The target is the 3-isopropylmalate dehydratase small subunit from Eubacteriales.

Target sequence: MVIHNKVFGVYGPNVAAEQIASSTHVTAVTPQGLASACMKDIDARFHEKIKNGSIMVAAQNFGCNSSREWAPRALKFSGVELVIADSFARIFFRNAINIGLPIIECADICGFCRMGDELEADLSKGIIRNITQGTETKGMVLPDFLLDIMTAGGLLNKLKAEMEGK

Starting binder sequence: MLELVKKLESETKSPVASAFLRKARDFVESGKELTEEDLSFLFMDVFLENFYKGIPITPEEYEKEEKAFKPILKYMN

Co-folded model of the target and the binder:
């Protein structure tokens, strides 16, 4: 799986799941309701920024302090194609893979790139190229079966397709 | 549901599948309605706990856990 797009935003450490999809902004647990609520507490310009690129970059512990699956769904339905973070909270990591939101852990990713940079990310090899700057770095490589889940658009999508055959 | 989960739990020798089925059983016994999304998250909890400990789950172990998942998913549909 190779994702090639621009970085629309670079965020700091400890971005909490509740900040990504706050219960005060989520009026309906639907793709549209989650997307409309996405990042309102952190970045008032989020929906404007995502029109200019689909790659999100963050520092440590992205998605912390909540077990709600709303956060990765809100990001996905808003048009985020990839989140690259220094590290993810374990529950967010699980939920992102489960729903087919592509993620990469990459040390010091915020020092590697800037908003507006064009990146090419190979999730199977963990290689991240900064096309704009002409540089390259490597993130954590996920096992093939997790990549298969993400490529299928989530665990349930993968299993239901296998059960239906043809 | 509880009977199906208990039956599957008693039939498996896979530690990974057994851990998943125990979580599913505990969830059902708590009285909460088990959704497809809840089931998928319980499945991944077991897997990622081992992944974060640096204990790789083999393709064979993953297939055994998946084998336990599919009958429950069919029961829900």

All structures, and the effects of all sequence changes, are computed predictions rather than measurements.

The first mutant is Ile57Met/Glu66Lys. Binder Ile57, in a loop, only grazes target Phe145. Glu66, on binder helix 4, lies against target Leu159 and forms a salt bridge with Lys158, but also sits near the like-charged Glu162. The mutant comes out ahead of the starting design in the prediction, and both substitutions are kept. Met57 now rests on target Phe145, while Lys66 retains Leu159 and pairs with Glu162. A few contacts disappear, including a hydrogen bond from binder Tyr62 to target Lys158. Relief of charge repulsion and closer packing are both plausible causes, and their effects cannot be separated.

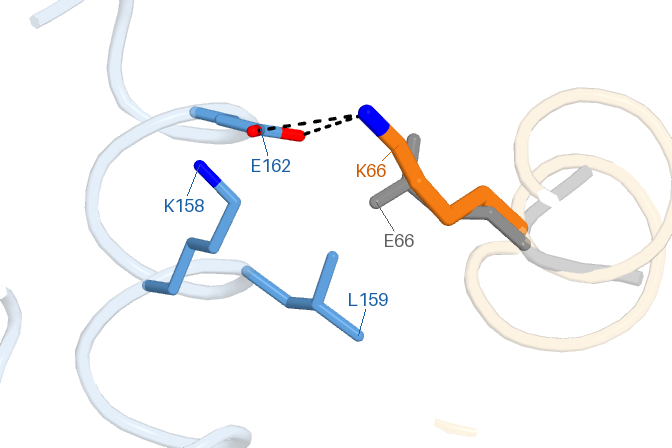
Glu66Lys beside target Lys158, Leu159 and Glu162, with the old side chain in gray, the new one in orange and target residues in blue. The close-ups each come from a single predicted structure, whose polar contacts are dashed; the text follows the consensus of the predictions, so the two can differ.

Phe43Tyr/Tyr52Phe adds one hydroxyl to binder helix 3 and removes another. Phe43 contacts target Leu155, and Tyr52 leans on target Arg90. The result is a predicted loss against the best design so far, and neither substitution is kept. The mutant cannot be placed reliably on the target. A hydroxyl next to leucine may be unfavorable, or the one near arginine may be useful.

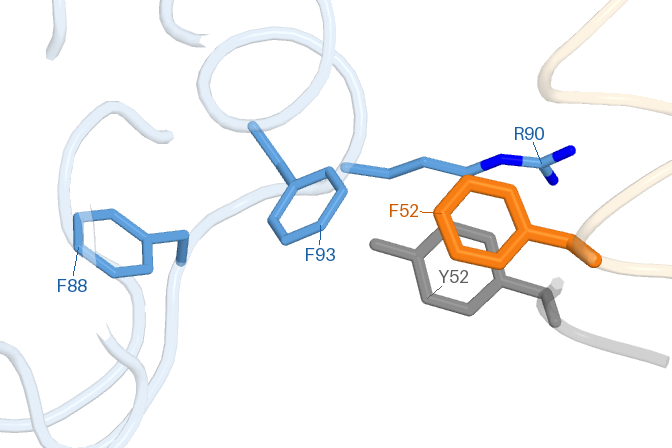
Tyr52Phe with target Phe88, Arg90 and Phe93.

Leu48Tyr/Phe51Ile alters the same helix, where Leu48 touches target Phe93 and Arg94, and Phe51 touches target Met140. This mutant is expected to be a weaker binder and is dropped. Its binding mode is uncertain, but tyrosine could crowd the space that leucine fills, and isoleucine could lack the reach of the ring it replaces.

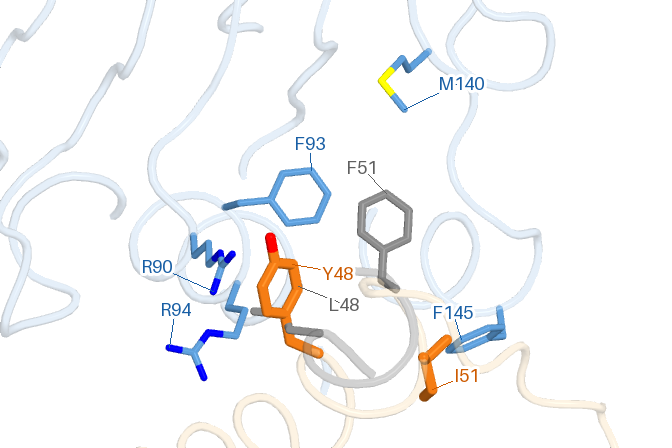
Leu48Tyr/Phe51Ile with target Arg90, Phe93, Arg94, Met140 and Phe145.

Glu36Phe/Lys74Met replaces two charged binder residues with hydrophobic ones. Glu36, on helix 3, contacts target Leu156 and forms a salt bridge with Lys160, while Lys74, on helix 4, just brushes target Met163. The pair comes out behind in the prediction and is set aside. No dependable arrangement of the complex emerges. Phenylalanine cannot preserve the salt bridge, which is a likely cost, although Lys74Met may also contribute.

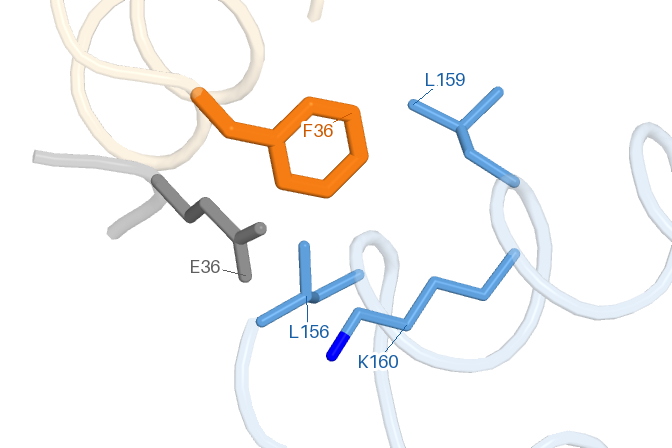
Glu36Phe with target Leu156, Leu159 and Lys160.

Leu42Phe enlarges a residue of binder helix 3 that has no consistent contact with the target. It gives a predicted loss, so Leu42 stays. The mutant's placement is uncertain, and interface contacts do not explain the result. The larger ring may disturb the binder's own packing.

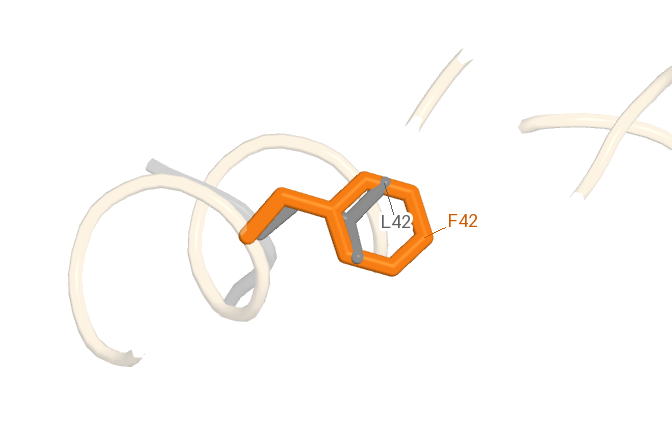
Leu42Phe laid onto the earlier design's pose, with no target residue near enough to draw.

Met44Glu changes a helix 3 residue that nestles among target Arg94, Ile97, Asn98, Leu146, Ile149 and Leu155. The mutant is expected to bind more weakly than the best design so far and is discarded. New contacts cannot be assigned with confidence. A carboxylate would probably shed water at considerable cost in this largely hydrophobic pocket, even with an arginine nearby.

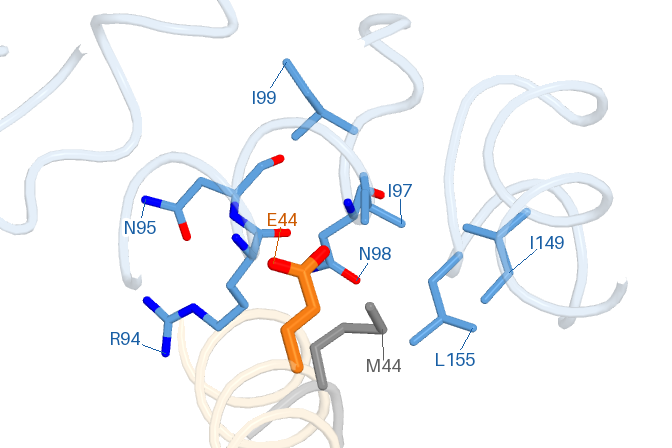
Met44Glu laid onto the earlier design's pose, among target Arg94, Ile97, Asn98, Ile149 and Leu155.

Ser40Asn lies one turn earlier on the binder helix, where the small serine fits against target Leu155 and Leu156. The prediction puts this mutant behind, and serine is retained. The model leaves the binder's position unresolved, but a bulkier polar amide plausibly fits poorly where the helix runs so close to two leucines.

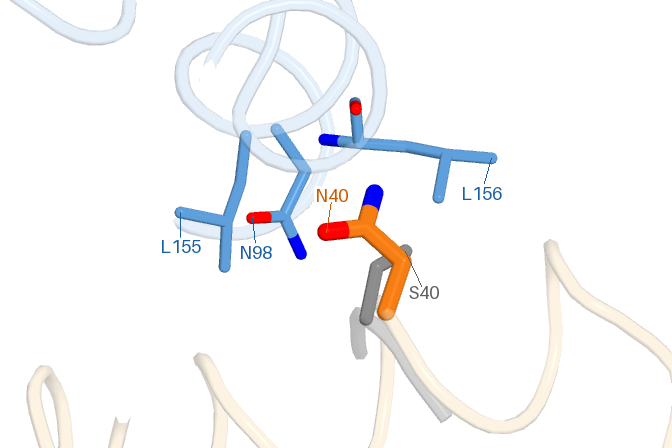
Ser40Asn with target Asn98, Leu155 and Leu156.

Phe41Asn/Met44Asp puts two short polar side chains on helix 3. Binder Phe41 contacts target Glu69, Arg94, Asn95 and Asn98, and Met44 fills the pocket that includes target Ile97, Ile149 and Leu155. The predicted loss is large, and both substitutions are rejected. There is no trustworthy model of the new interface. Removing so much nonpolar surface is the likely cause, though the share of each substitution is unknown.

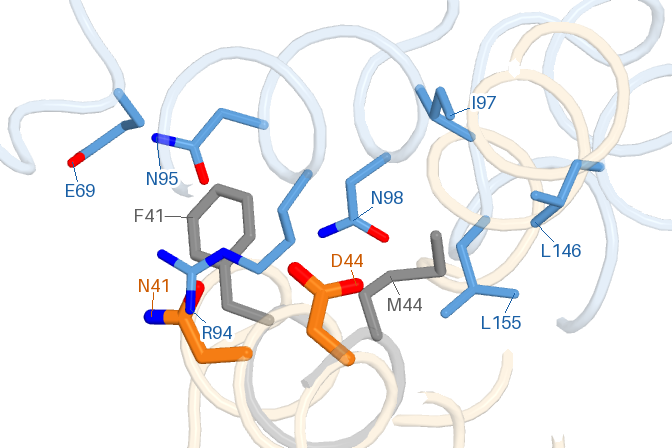
Phe41Asn/Met44Asp laid onto the earlier design's pose, with target Glu69, Arg94, Asn95, Ile97, Asn98, Leu146 and Leu155.

Glu65Gln removes a negative charge from binder helix 4, at a position with no regular partner on the target. It yields a predicted gain and joins Ile57Met/Glu66Lys in the best design so far. Gln65 makes no lasting target contact either, so direct interactions do not account for the gain. An effect on the binder's overall charge or on its helix is possible.

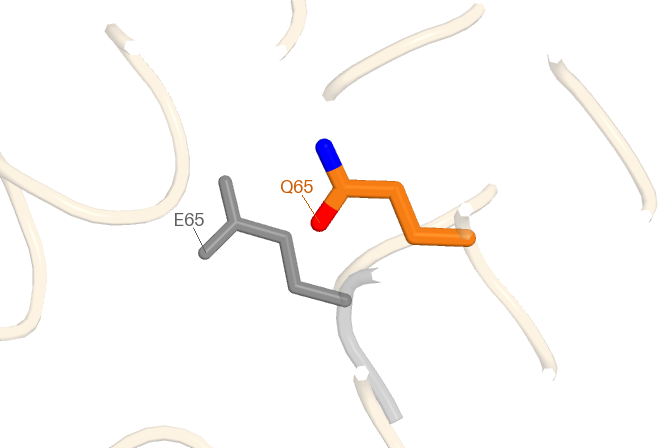
Glu65Gln, with no target residue close enough to be shown.

Met44Gln exchanges methionine for a neutral polar residue of similar length. In the best design so far, binder Met44 touches target Arg94, Asn98, Ile149 and Leu155. The mutant comes out far behind in the prediction and is not kept. Its contacts cannot be modelled reliably. Since glutamine and glutamate both lose here, charge alone is an unlikely explanation, and the pocket appears to need a nonpolar side chain.

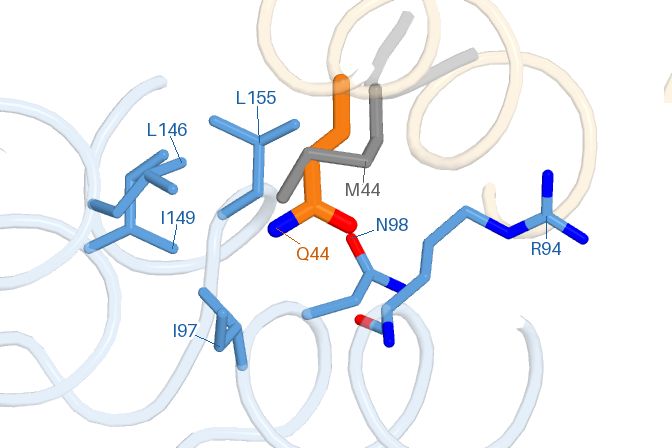
Met44Gln with target Arg94, Ile97, Asn98, Leu146, Ile149 and Leu155.

Phe43Ile places a branched aliphatic residue on helix 3, where the binder's ring spans target Leu155 and Leu159. A weaker binder is expected, and Phe43 remains. Ile43 reaches only Leu155, and a backbone hydrogen bond between binder Ser40 and target Asn98 is lost. Binder Tyr62 and Phe69 also part from target Leu159 and Met163, respectively. New contacts of binder Phe47 with target Ile149 and of Leu48 with target Leu146 apparently do not make up for the ring's reach.

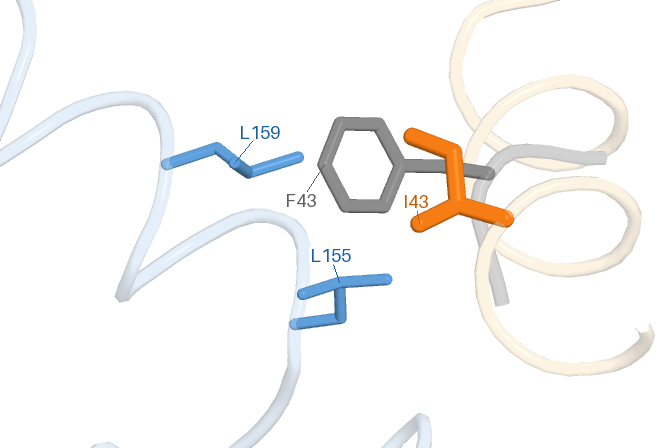
Phe43Ile with target Leu155 and Leu159.

Phe51Val shortens another aromatic residue of binder helix 3, which at this stage rests on Pro143 in a target loop. The substitution brings a predicted loss and is dropped. Val51 has no persistent contact with the target, probably because it is too short to meet the proline ring.

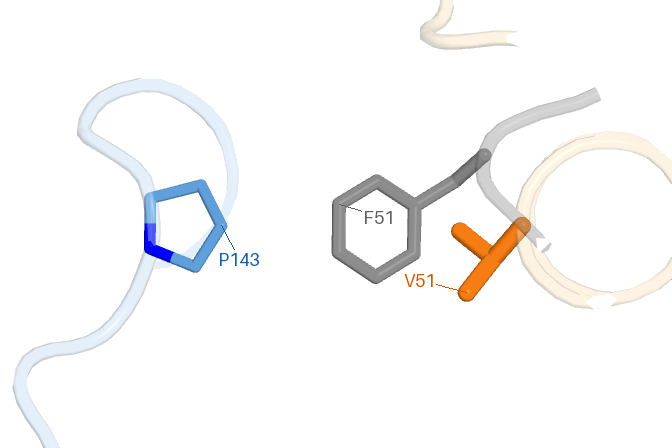
Phe51Val with target Pro143.

Phe41Leu keeps a hydrophobic side chain on helix 3 but reduces its size. Binder Phe41 lies against target Glu69, Arg94, Asn95 and Asn98. The mutant is expected to be a stronger binder and becomes the best design so far. Leu41 holds on to only Arg94 and Asn98, and the backbone hydrogen bond between binder Ser40 and target Asn98 disappears. The contacts therefore do not explain the gain, though leucine may fit this polar edge with less strain.

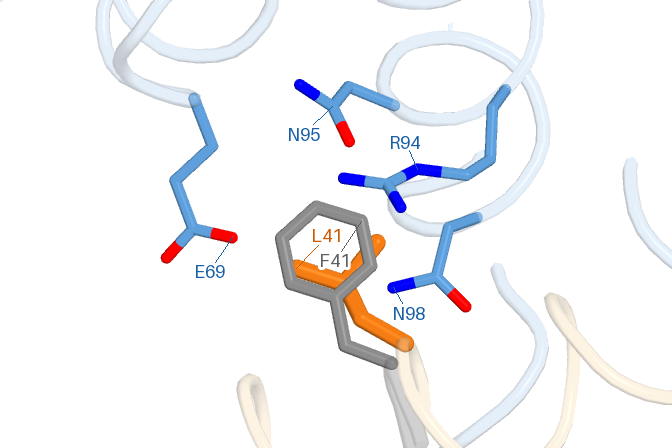
Phe41Leu with target Glu69, Arg94, Asn95 and Asn98.

Glu37Met replaces a helix 3 glutamate that makes only glancing contact with target Glu69, Asn98 and Leu156. It comes out ahead in the prediction and is carried forward. Met37 settles against target Glu69 and Ile99, binder Ser40 regains its backbone hydrogen bond with target Asn98, and binder Phe47 picks up target Pro143. The gain probably reflects both added nonpolar contact and the removal of a negative charge near target Glu69.

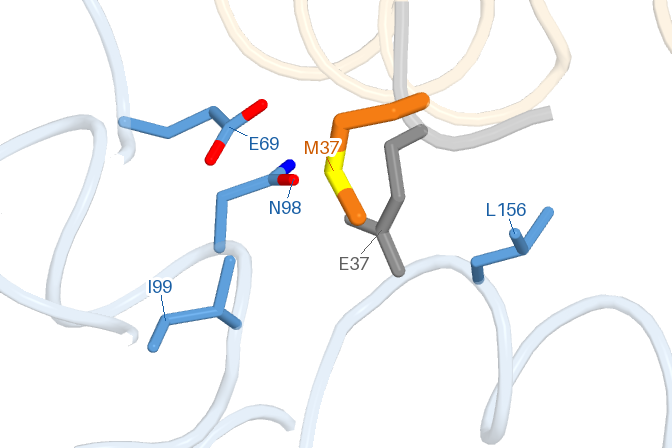
Glu37Met with target Glu69, Asn98, Ile99 and Leu156.

Lys66Tyr alters the helix 4 lysine that lies along target Leu159 and forms a salt bridge with Glu162. A large predicted loss follows, so Lys66 stays. Tyr66 touches target Leu159, Glu162 and Met163 and hydrogen bonds to the backbone of Leu159 and Met163, but the salt bridge is gone. Although binder Lys74 gains target Met163, binder Met37, Leu48 and Phe69 lose target Glu69, Leu146 and Met163, respectively. The new interactions seem a poor trade for the charge pair and the packing elsewhere.

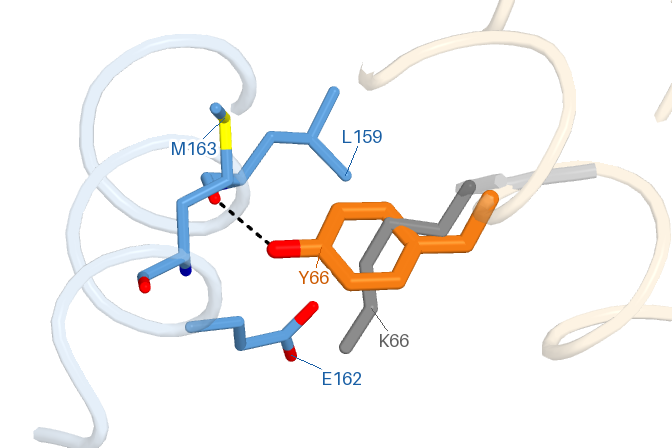
Lys66Tyr with target Leu159, Glu162 and Met163.

Phe69Tyr adds a hydroxyl to a ring on binder helix 4 that sits against target Leu159 and Met163. This mutant is expected to be a much weaker binder and is rejected. Tyr69 keeps both partners, while the backbone hydrogen bond between binder Ser40 and target Asn98 is lost. That bond also disappears in the favorable Phe41Leu mutant, so the contacts hardly explain so large an effect. Burying a hydroxyl in hydrophobic surroundings may be the cost.

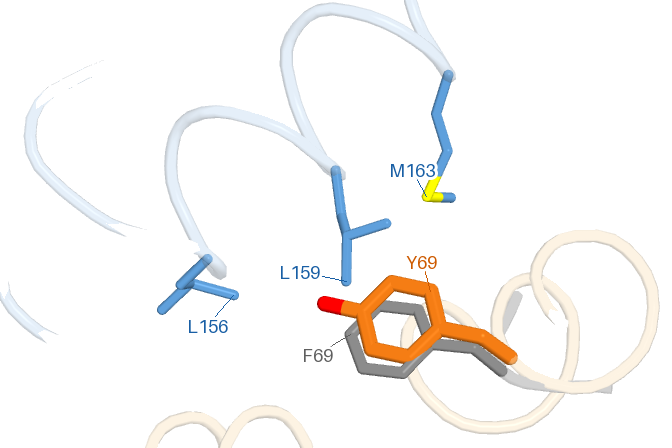
Phe69Tyr with target Leu156, Leu159 and Met163.

The best design overall is Glu37Met/Phe41Leu/Ile57Met/Glu65Gln/Glu66Lys. It comes out far ahead of the starting binder in the prediction, and its interface is modelled with confidence.

Final binder sequence: MLELVKKLESETKSPVASAFLRKARDFVESGKELTEMDLSLLFMDVFLENFYKGIPMTPEEYEKQKKAFKPILKYMN

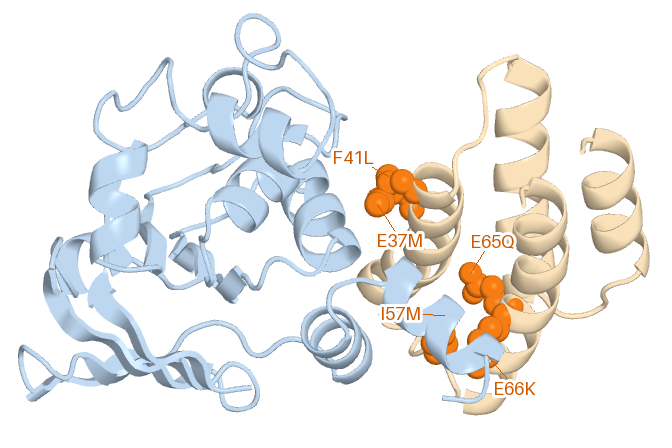
The whole final complex, with the target in pale blue, the binder in pale orange and the side chains that differ from the start as orange spheres.

The predictions favor a binder that covers the target's hydrophobic helical surface with two helices. On binder helix 3, position 44 needs a nonpolar side chain such as methionine for the pocket formed by target Ile97, Asn98, Ile149 and Leu155. Phenylalanine is preferred at binder position 43, across target Leu155 and Leu159, and at 51, against target Pro143. A small serine suits position 40, where it hydrogen bonds to target Asn98, while leucine is favored over phenylalanine at 41 and methionine over glutamate at 37. Binder Phe47 and Leu48 extend the nonpolar face over target Leu146. On helix 4, position 69 favors phenylalanine against target Leu159 and Met163, and Tyr62 touches target Phe145 and hydrogen bonds to Lys158 and Glu162.

Around this core, the favored design matches charges, pairing binder Glu36 with target Lys160, Asp45 with target Arg94, and Lys66 with target Glu162. The predictions argue against polar residues at binder position 44, tyrosine at 66 or 69, added bulk at 40 or 42, short branched side chains at 43 or 51, and an acidic residue facing target Glu69.